# Editing a minibinder against a DUF3805 protein

The target was a DUF3805 domain-containing protein from Eubacteriales: MLLKNENASIRLDFVSYEFPETEYGMDEYDKNWLQLRCTWVDEDGYTHKDSNACLLAQELAGMNAGLKVLAAGIKDRYDCDFISSDLSLFAWAEGELFRVYISFYLPNTMDGDDTAELNCTLTGPELKALIEDLDQACARFPERK

The starting design was a helical minibinder of 63 residues: MSKEERFKKYDKELAQALKEGASKEELRRLLDEYQDFVEESGVSPGLVEKFYQLARRVEKKLQ

Predicted starting complex, target first:
């Protein structure tokens, strides 16, 4: 999924489950962590790349469902409810537009800016395109039972 | 409240305090409370690893 404003961009790629399904002793959390890869272009034009296994497959599905409810006008806001704080996403309707805040922790950052952070504004079609990307991610990474 | 909901609450409180530039004393207190919870509650190894990831961020600020 790609989010951008005039000055910066954040792309999150849904890469893999963190752990293979064949590993013994995994609980419902261990088998459902998703490795996300962040590509952040900051306001100074520098590109930061890092990975963090900070979102559960069921949480991806919940976020996608929440954004669909927002896009349909059923609710005027989506607030993430993730067990890890390393990813945050909030979205809300503002007239015919949608405001989005995202933050993502970059765990291998050696200095300064260890958190990708962005505010942007989406049109309805842009929010629908985001949801389509998340639909594909949900199809690739269903909750393991 | 389940242990997973309690984990989420502690994680959000510490992460928010770090983001807001809380004092070293406040960060130490929140980190210690969260660590005590993690040690007592029996949350899964995956959640323990997420705790350590945030704890490392906070420890950098406490240095």
């Amino acid at each position: 999924m790609l989010l951008k404003n005039e000055n910066a961009s954040i792309r999150l790629d849904f890469v893999s489950y963190e752990f293979p399904e064949t590993e013994y002793g995994m609980d419902e959390y261990d088998k459902n962590w998703l490795q996300l890869r962040c590509t952040w272009v900051d306001e100074d034009g520098y590109t930061h790349k890092d990975s963090n296994a900070c979102l559960l497959a069921q949480e991806l599905a919940g976020m996608n469902a929440g954004l669909k409810v927002l896009a349909a006008g059923i609710k005027d806001r989506y607030d993430c409810d993730f067990i890890s704080s390393d990813l945050s996403l909030f979205a809300w309707a503002e007239g015919e537009l949608f405001r989005v805040y995202i933050s993502f922790y970059l765990p291998n950052t050696m200095d300064g800016d260890d958190t990708a952070e962005l505010n942007c504004t989406l049109t309805g079609p842009e929010l629908k395109a985001l949801i389509e990307d998340l639909d594909q991610a949900c199809a690739r990474f269903p909750e393991r039972k | 409240m389940s242990k997973e909901e309690r984990f989420k609450k502690y994680d959000k409180e510490l992460a928010q305090a770090l983001k807001e530039g809380a004092s070293k004393e406040e960060l130490r207190r929140l980190l210690d409370e969260y660590q005590d919870f993690v040690e007592e509650s029996g949350v899964s190894p995956g959640l323990v690893e997420k705790f350590y990831q945030l704890a490392r961020r906070v420890e950098k600020k406490l240095q």

The site lay mostly on target loops, where Tyr29, Trp33 and Ile83 offered nonpolar surface among many acidic residues. The binder's first helix ran along target Asp81 to Ser85, while its third reached Trp33, Asp86 and Tyr105. Every structure and outcome here was computed, and none came from an assay.

As we go, the edited residues are always the binder's, and the residues they touch are the target's.

## Round 1

We began with isoleucine in place of Arg6, which had no steady contact, and tyrosine in place of Ser44, a loop residue grazing Asp27, Tyr29 and Asp30. Computed binding went up, and this became the working design. The new ring rested on Asp27, Glu28 and Tyr29, a plausible source of the gain, though neither edit was tried alone.

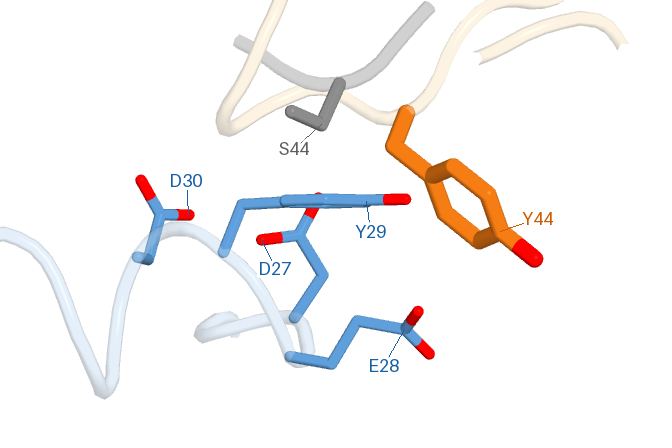
Tyrosine (orange) in place of Ser44 (gray), with target Asp27 to Asp30 in blue. These views use one predicted model apiece and draw its polar contacts as dashes; some don't hold up in repeat predictions, and the text doesn't count them.

## Round 2

Next came threonine in place of Lys8, leucine in place of Lys19 and arginine in place of Lys50. These lysines had paired with Asp81, Glu117 and Glu18, respectively. The set was predicted to be very harmful. No reliable pose emerged, perhaps because several salt bridges were disturbed together.

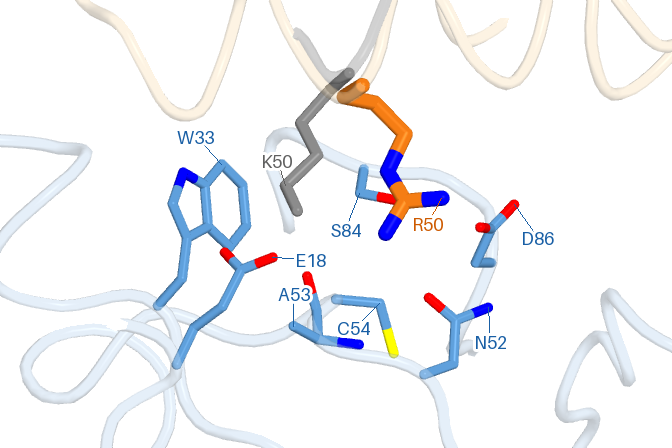
Arginine in place of Lys50, overlaid on the earlier pose near target Glu18, Trp33 and Ala53.

## Round 3

A single edit put alanine in place of Glu4, which had hydrogen-bonded to Tyr29 and leaned on both Tyr29 and Ile83. Computed binding went down. Alanine touched only Tyr29 and the binder shifted, suggesting that the longer side chain had steadied this pose.

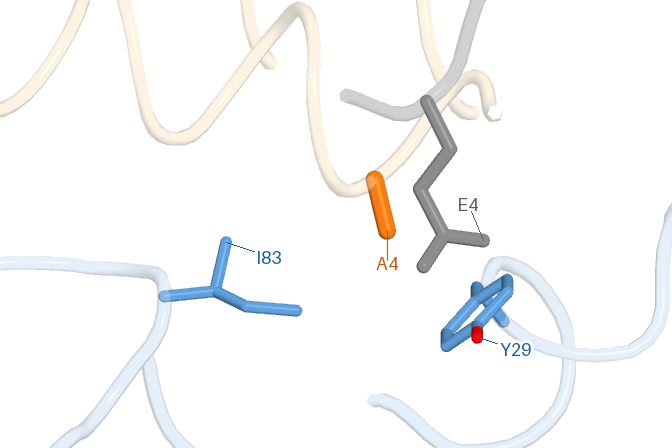
Alanine in place of Glu4 near target Tyr29 and Ile83, with the old binder overlaid on the new pose.

## Round 4

Methionine went in place of Lys8, which lay along Asp81 to Ile83, and phenylalanine in place of Tyr34, which had no lasting contact. The pair was computed to be unfavorable. Methionine preserved the packing but could not form the Asp81 salt bridge, so the charge probably mattered.

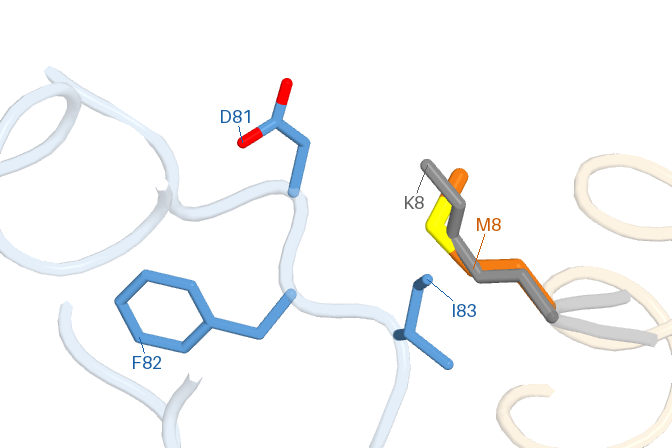
Methionine in place of Lys8, beside target Asp81, Phe82 and Ile83.

## Round 5

This round put serine in place of Asp11, asparagine in place of Gly46 and serine in place of Lys50. Asp11 had hydrogen-bonded to Ser85, and the Gly46 backbone to Asp27 and Trp33, while Lys50 met Glu18, Trp33 and Ala53. Computed binding went down sharply, leaving no dependable pose. The serines may have fallen short, or asparagine may have crowded a close backbone approach.

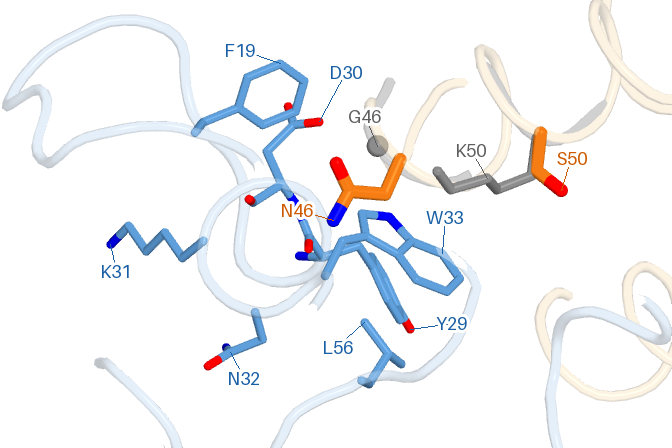
Serine in place of Lys50 and asparagine in place of Gly46, overlaid on the earlier pose near target Asp30 and Trp33.

## Round 6

Arginine went in place of both Lys8 and Lys19, the partners of Asp81 and Glu117, and glycine in place of Arg57, which had contacted Asp86, Asp114 and Tyr105. The result was computed to be highly unfavorable, and the binder's placement became uncertain. Glycine removed a charged side chain and may also have loosened the third helix.

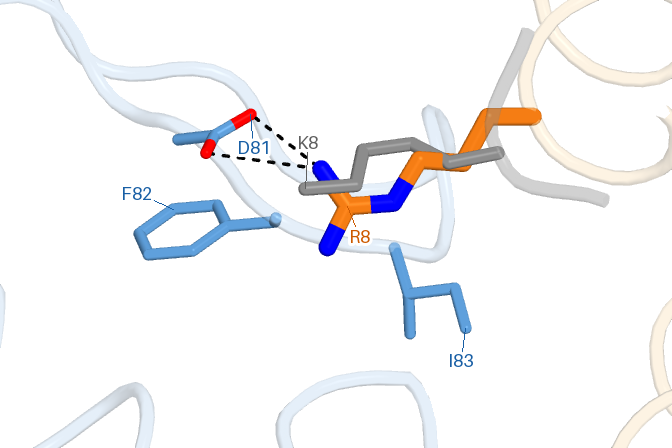
Arginine in place of Lys8, beside target Asp81 to Ile83.

## Round 7

Now consider glutamate in place of Asp11, the partner of Ser85, with arginine in place of Glu49 and asparagine in place of Gln53, neither then in steady contact. The trio was predicted to be helpful and was carried forward. Glu11 kept the hydrogen bonds and added packing against Ser84 and Ser85. Arg49 paired with Glu18 and Asp30 and touched Phe19. Both the extra reach and the charge reversal beside target acids could have contributed.

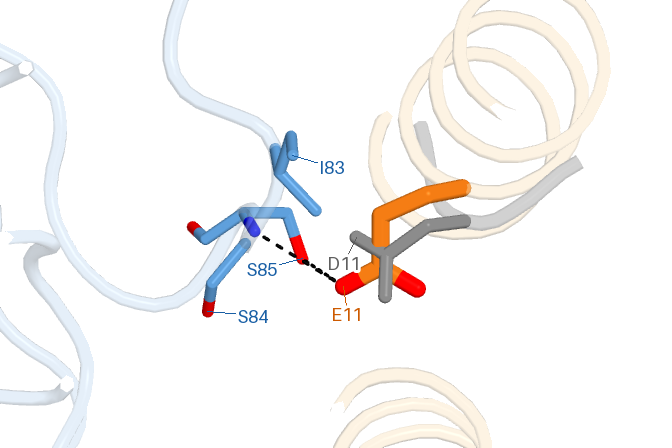
Glutamate in place of Asp11, beside target Ile83, Ser84 and Ser85.

## Round 8

The edits were leucine in place of Phe7, aspartate in place of Lys12 and histidine in place of Tyr44. The originals had touched Ile83, Asp81 and the Tyr29 loop, respectively. Computed binding went far down, with no trustworthy pose. Repulsion between binder Asp12 and target Asp81 was one possible cause.

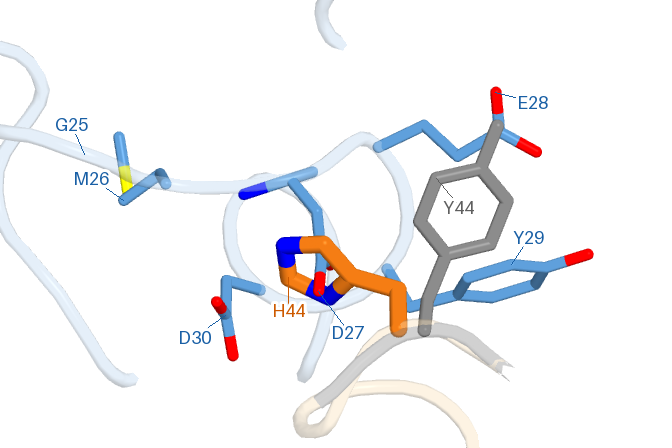
Histidine in place of Tyr44, overlaid on the earlier pose near target Gly25 to Asp30.

## Round 9

Threonine went in place of Glu11, glutamine in place of Tyr44 and isoleucine in place of Lys50, whose respective partners included Ser85, Tyr29 and Glu18. Together they were predicted to be very harmful. Gln44 and Ile50 still made contacts, but Thr11 only brushed the target, making the missing Ser85 hydrogen bonds a likely cost.

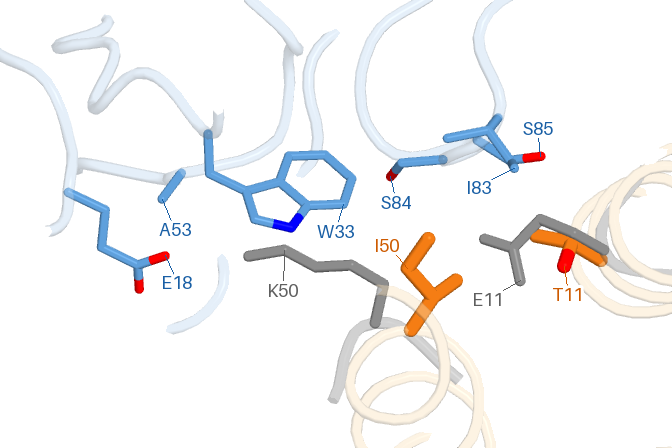
Isoleucine in place of Lys50 and threonine in place of Glu11, near target Trp33 and Ile83 to Ser85.

## Round 10

The same residues, with the same partners, changed again: histidine in place of Glu11, serine in place of Tyr44 and valine in place of Lys50. This was computed to be unfavorable. Ser44 bonded to Asp27 and Val50 met Trp33. His11 bonded to the backbone of Ile83 and Ser84, perhaps a poor exchange for Ser85.

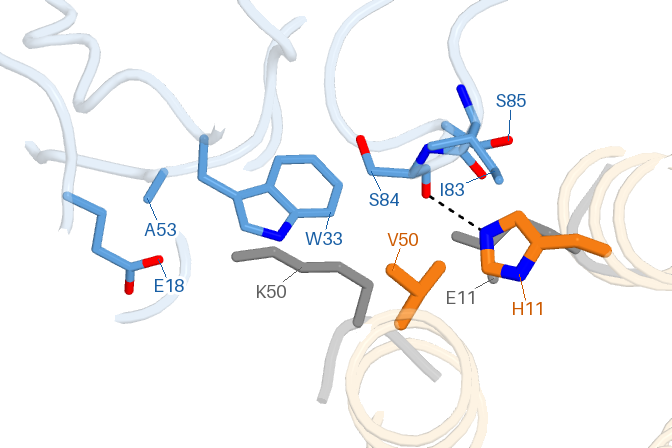
Histidine in place of Glu11 and valine in place of Lys50, near target Trp33 and Ile83 to Ser85.

## Round 11

Here we had leucine in place of Phe7, which rested on Ile83, and proline in place of Arg49, which met Glu18, Phe19 and Asp30. Computed binding went down steeply, and no convincing pose remained. Proline cannot form salt bridges and may have distorted the helix, although leucine could share the blame.

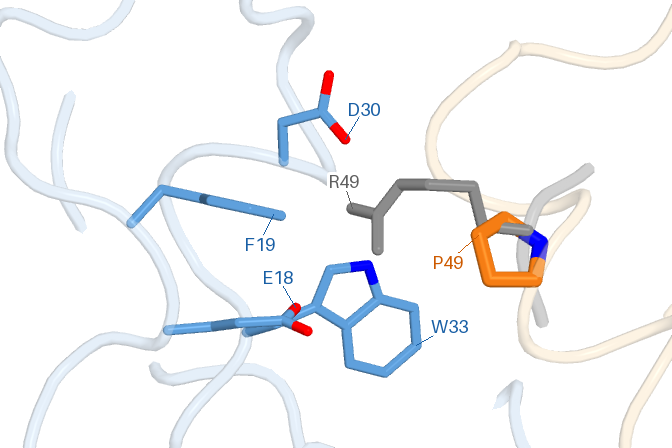
Proline in place of Arg49, near target Glu18, Phe19 and Asp30.

## Round 12

Leucine went in place of Lys12, glutamate in place of Tyr44 and tyrosine in place of Arg49. All three originals had touched acids, including Asp81, Glu28 and Glu18, respectively. The combination was computed to be strongly unfavorable, with the pose unresolved. Removing two positive charges and adding a negative one probably suited this acidic surface badly.

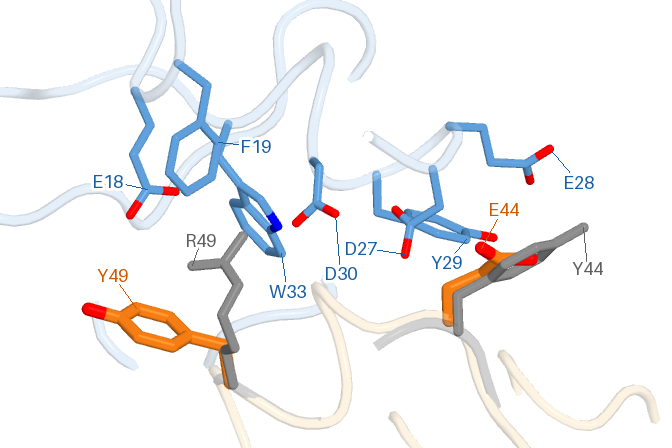
Tyrosine in place of Arg49 and glutamate in place of Tyr44, overlaid on the earlier pose near target Glu18 and Asp27 to Asp30.

## Round 13

What about valine in place of Lys50 alone? The lysine had paired with Glu18, lain against Trp33 and bonded to the Ala53 backbone. Computed binding went up, and valine joined the working design. It nestled against Trp33 and Ser84, while binder Arg49 also reached Trp33, giving up Phe19 and Asp30. A compact nonpolar group apparently fitted well here, which suggested that round 10 had suffered from its other edits.

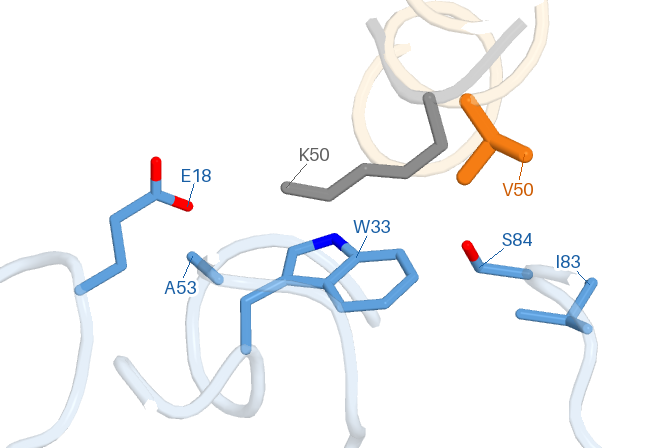
Valine in place of Lys50, near target Glu18, Trp33 and Ser84.

## Round 14

Alanine went in place of Glu4, by now only skimming Tyr29; glycine in place of Tyr44, which covered Asp27 to Tyr29; and histidine in place of Arg56, which had no regular partner. The set was predicted to be helpful and was kept. In a shifted pose, Ala4 met Tyr29, the Gly44 backbone bonded to Asp27, and His56 grazed Tyr105. The contacts did not single out a cause, but Glu4 had already lost its hydrogen bond, so alanine may have cost less than in round 3.

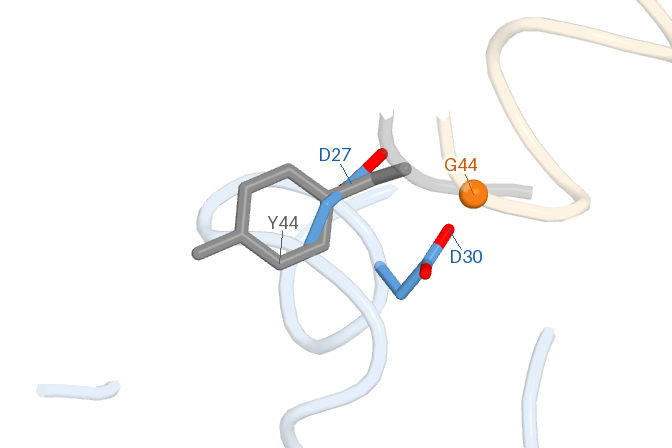
Glycine in place of Tyr44 near target Asp27 and Asp30, with the old binder overlaid on the new pose.

## Round 15

Then came phenylalanine in place of Lys19, which no longer held a steady contact. The edit was predicted to be harmless, but brought no gain and was not kept. The ring found no partner either, which probably explained why.

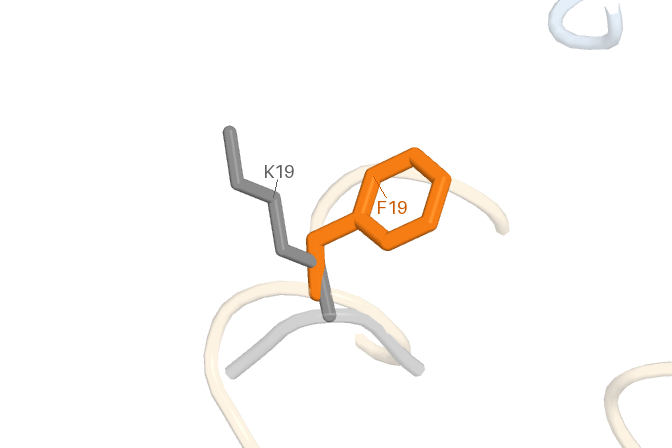
Phenylalanine in place of Lys19, with no target residue close enough to show.

## Round 16

This round put methionine in place of Ala4, leucine in place of Glu11 and tryptophan in place of Arg49. Their respective partners had included Tyr29, Ser85 and Glu18. Computed binding went down a long way, without a credible pose. These nonpolar replacements presumably sacrificed both the Ser85 hydrogen bonds and the Glu18 salt bridge.

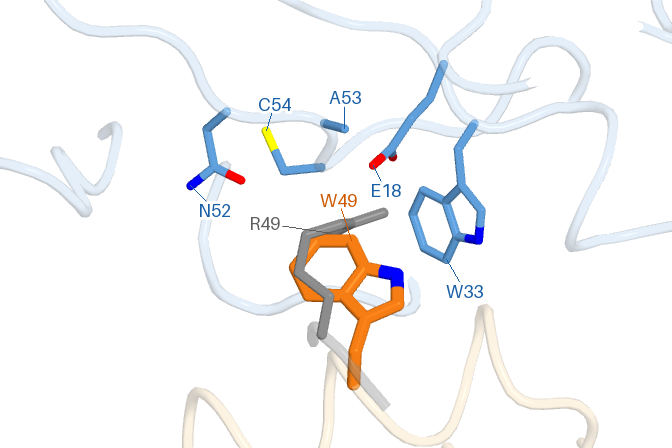
Tryptophan in place of Arg49, near target Glu18, Trp33 and Ala53.

## Round 17

Tryptophan went in place of Lys8, which held Asp81 and Ile83; tyrosine in place of Glu11, on Ser84 and Ser85; and arginine in place of Pro45, on Phe19 and Asp30. The edits were predicted to be harmful. Tyr11 retained the Ser85 bonds and Arg45 touched Phe19, but Trp8 lay against Tyr29, Trp33 and Ile83. Both salt bridges to Asp81 disappeared, a plausible reason for the drop.

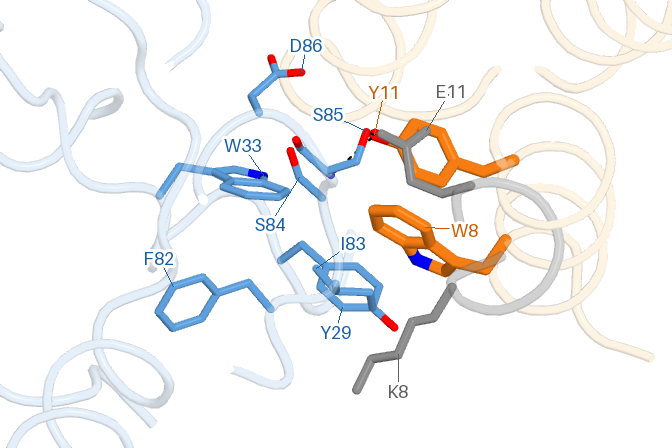
Tyrosine in place of Glu11 and tryptophan in place of Lys8, near target Tyr29, Trp33, Ile83 and Ser85.

## Round 18

We then had valine in place of Glu11, leucine in place of Asn53 and serine in place of Lys60. The originals had made polar contacts with Ser85, Asp86 and Asp114, respectively. This was computed to be very unfavorable. Val11 scarcely reached the target and the other two disengaged, so the lost polar contacts probably added up.

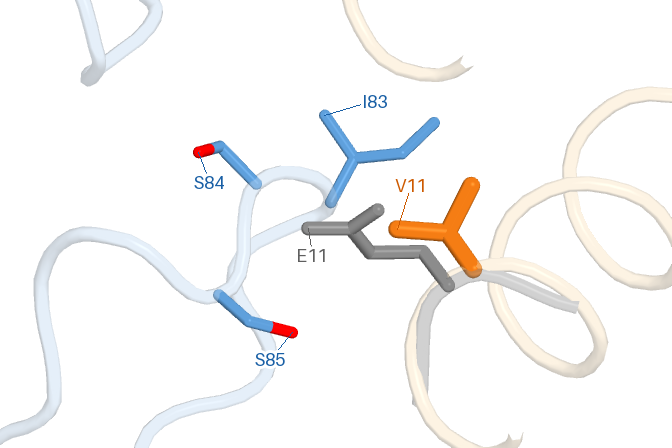
Valine in place of Glu11, beside target Ile83 to Ser85.

## Round 19

Tryptophan went in place of Phe7, which touched Ile83, and proline in place of Leu47, which sat among Tyr29, Trp33 and Ile83. Computed binding went down greatly. The pose moved, with Trp7 still on Ile83 but Pro47 reaching only Tyr29. Weaker packing in this hydrophobic patch was a likely contributor.

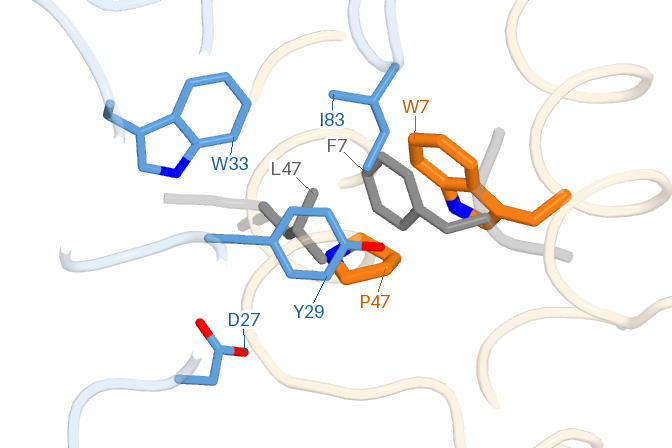
Proline in place of Leu47 and tryptophan in place of Phe7, near target Tyr29, Trp33 and Ile83.

## What the target wants

The best design came from round 14 and was predicted to bind far better than the start, with a confidently modelled interface. It carried the new residues Ala4, Ile6, Glu11, Gly44, Arg49, Val50, Asn53 and His56.

Its sequence was: MSKAEIFKKYEKELAQALKEGASKEELRRLLDEYQDFVEESGVGPGLVRVFYNLAHRVEKKLQ

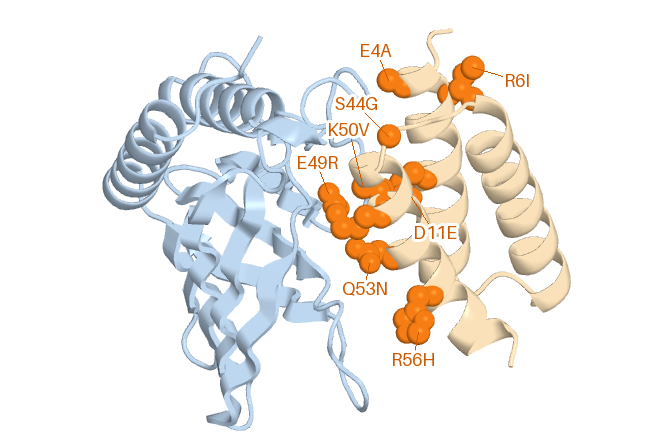
The final complex, with the target pale blue, the binder pale orange and side chains differing from the start as orange spheres.

The predictions favored a nonpolar center, with binder Phe7, Leu47 and Val50 covering target Tyr29, Trp33 and Ile83. Valine at 50 was the only gain isolated by a single edit, so most other preferences remained inferences.

Around that center, they favored positive side chains facing target acids: Lys8 and Lys12 at Asp81, Arg49 at Glu18, Arg57 at Asp86 and Lys60 at Asp114. They also favored hydrogen bonds from binder position 11 to target Ser85, as glutamate supplied, and a close backbone approach at Gly46. What suited binder positions 4 and 44 seemed to depend on the pose.

The predictions weighed against designs that stripped those positive charges, put nonpolar residues at position 11, or introduced proline or glycine at the third helix's contact positions.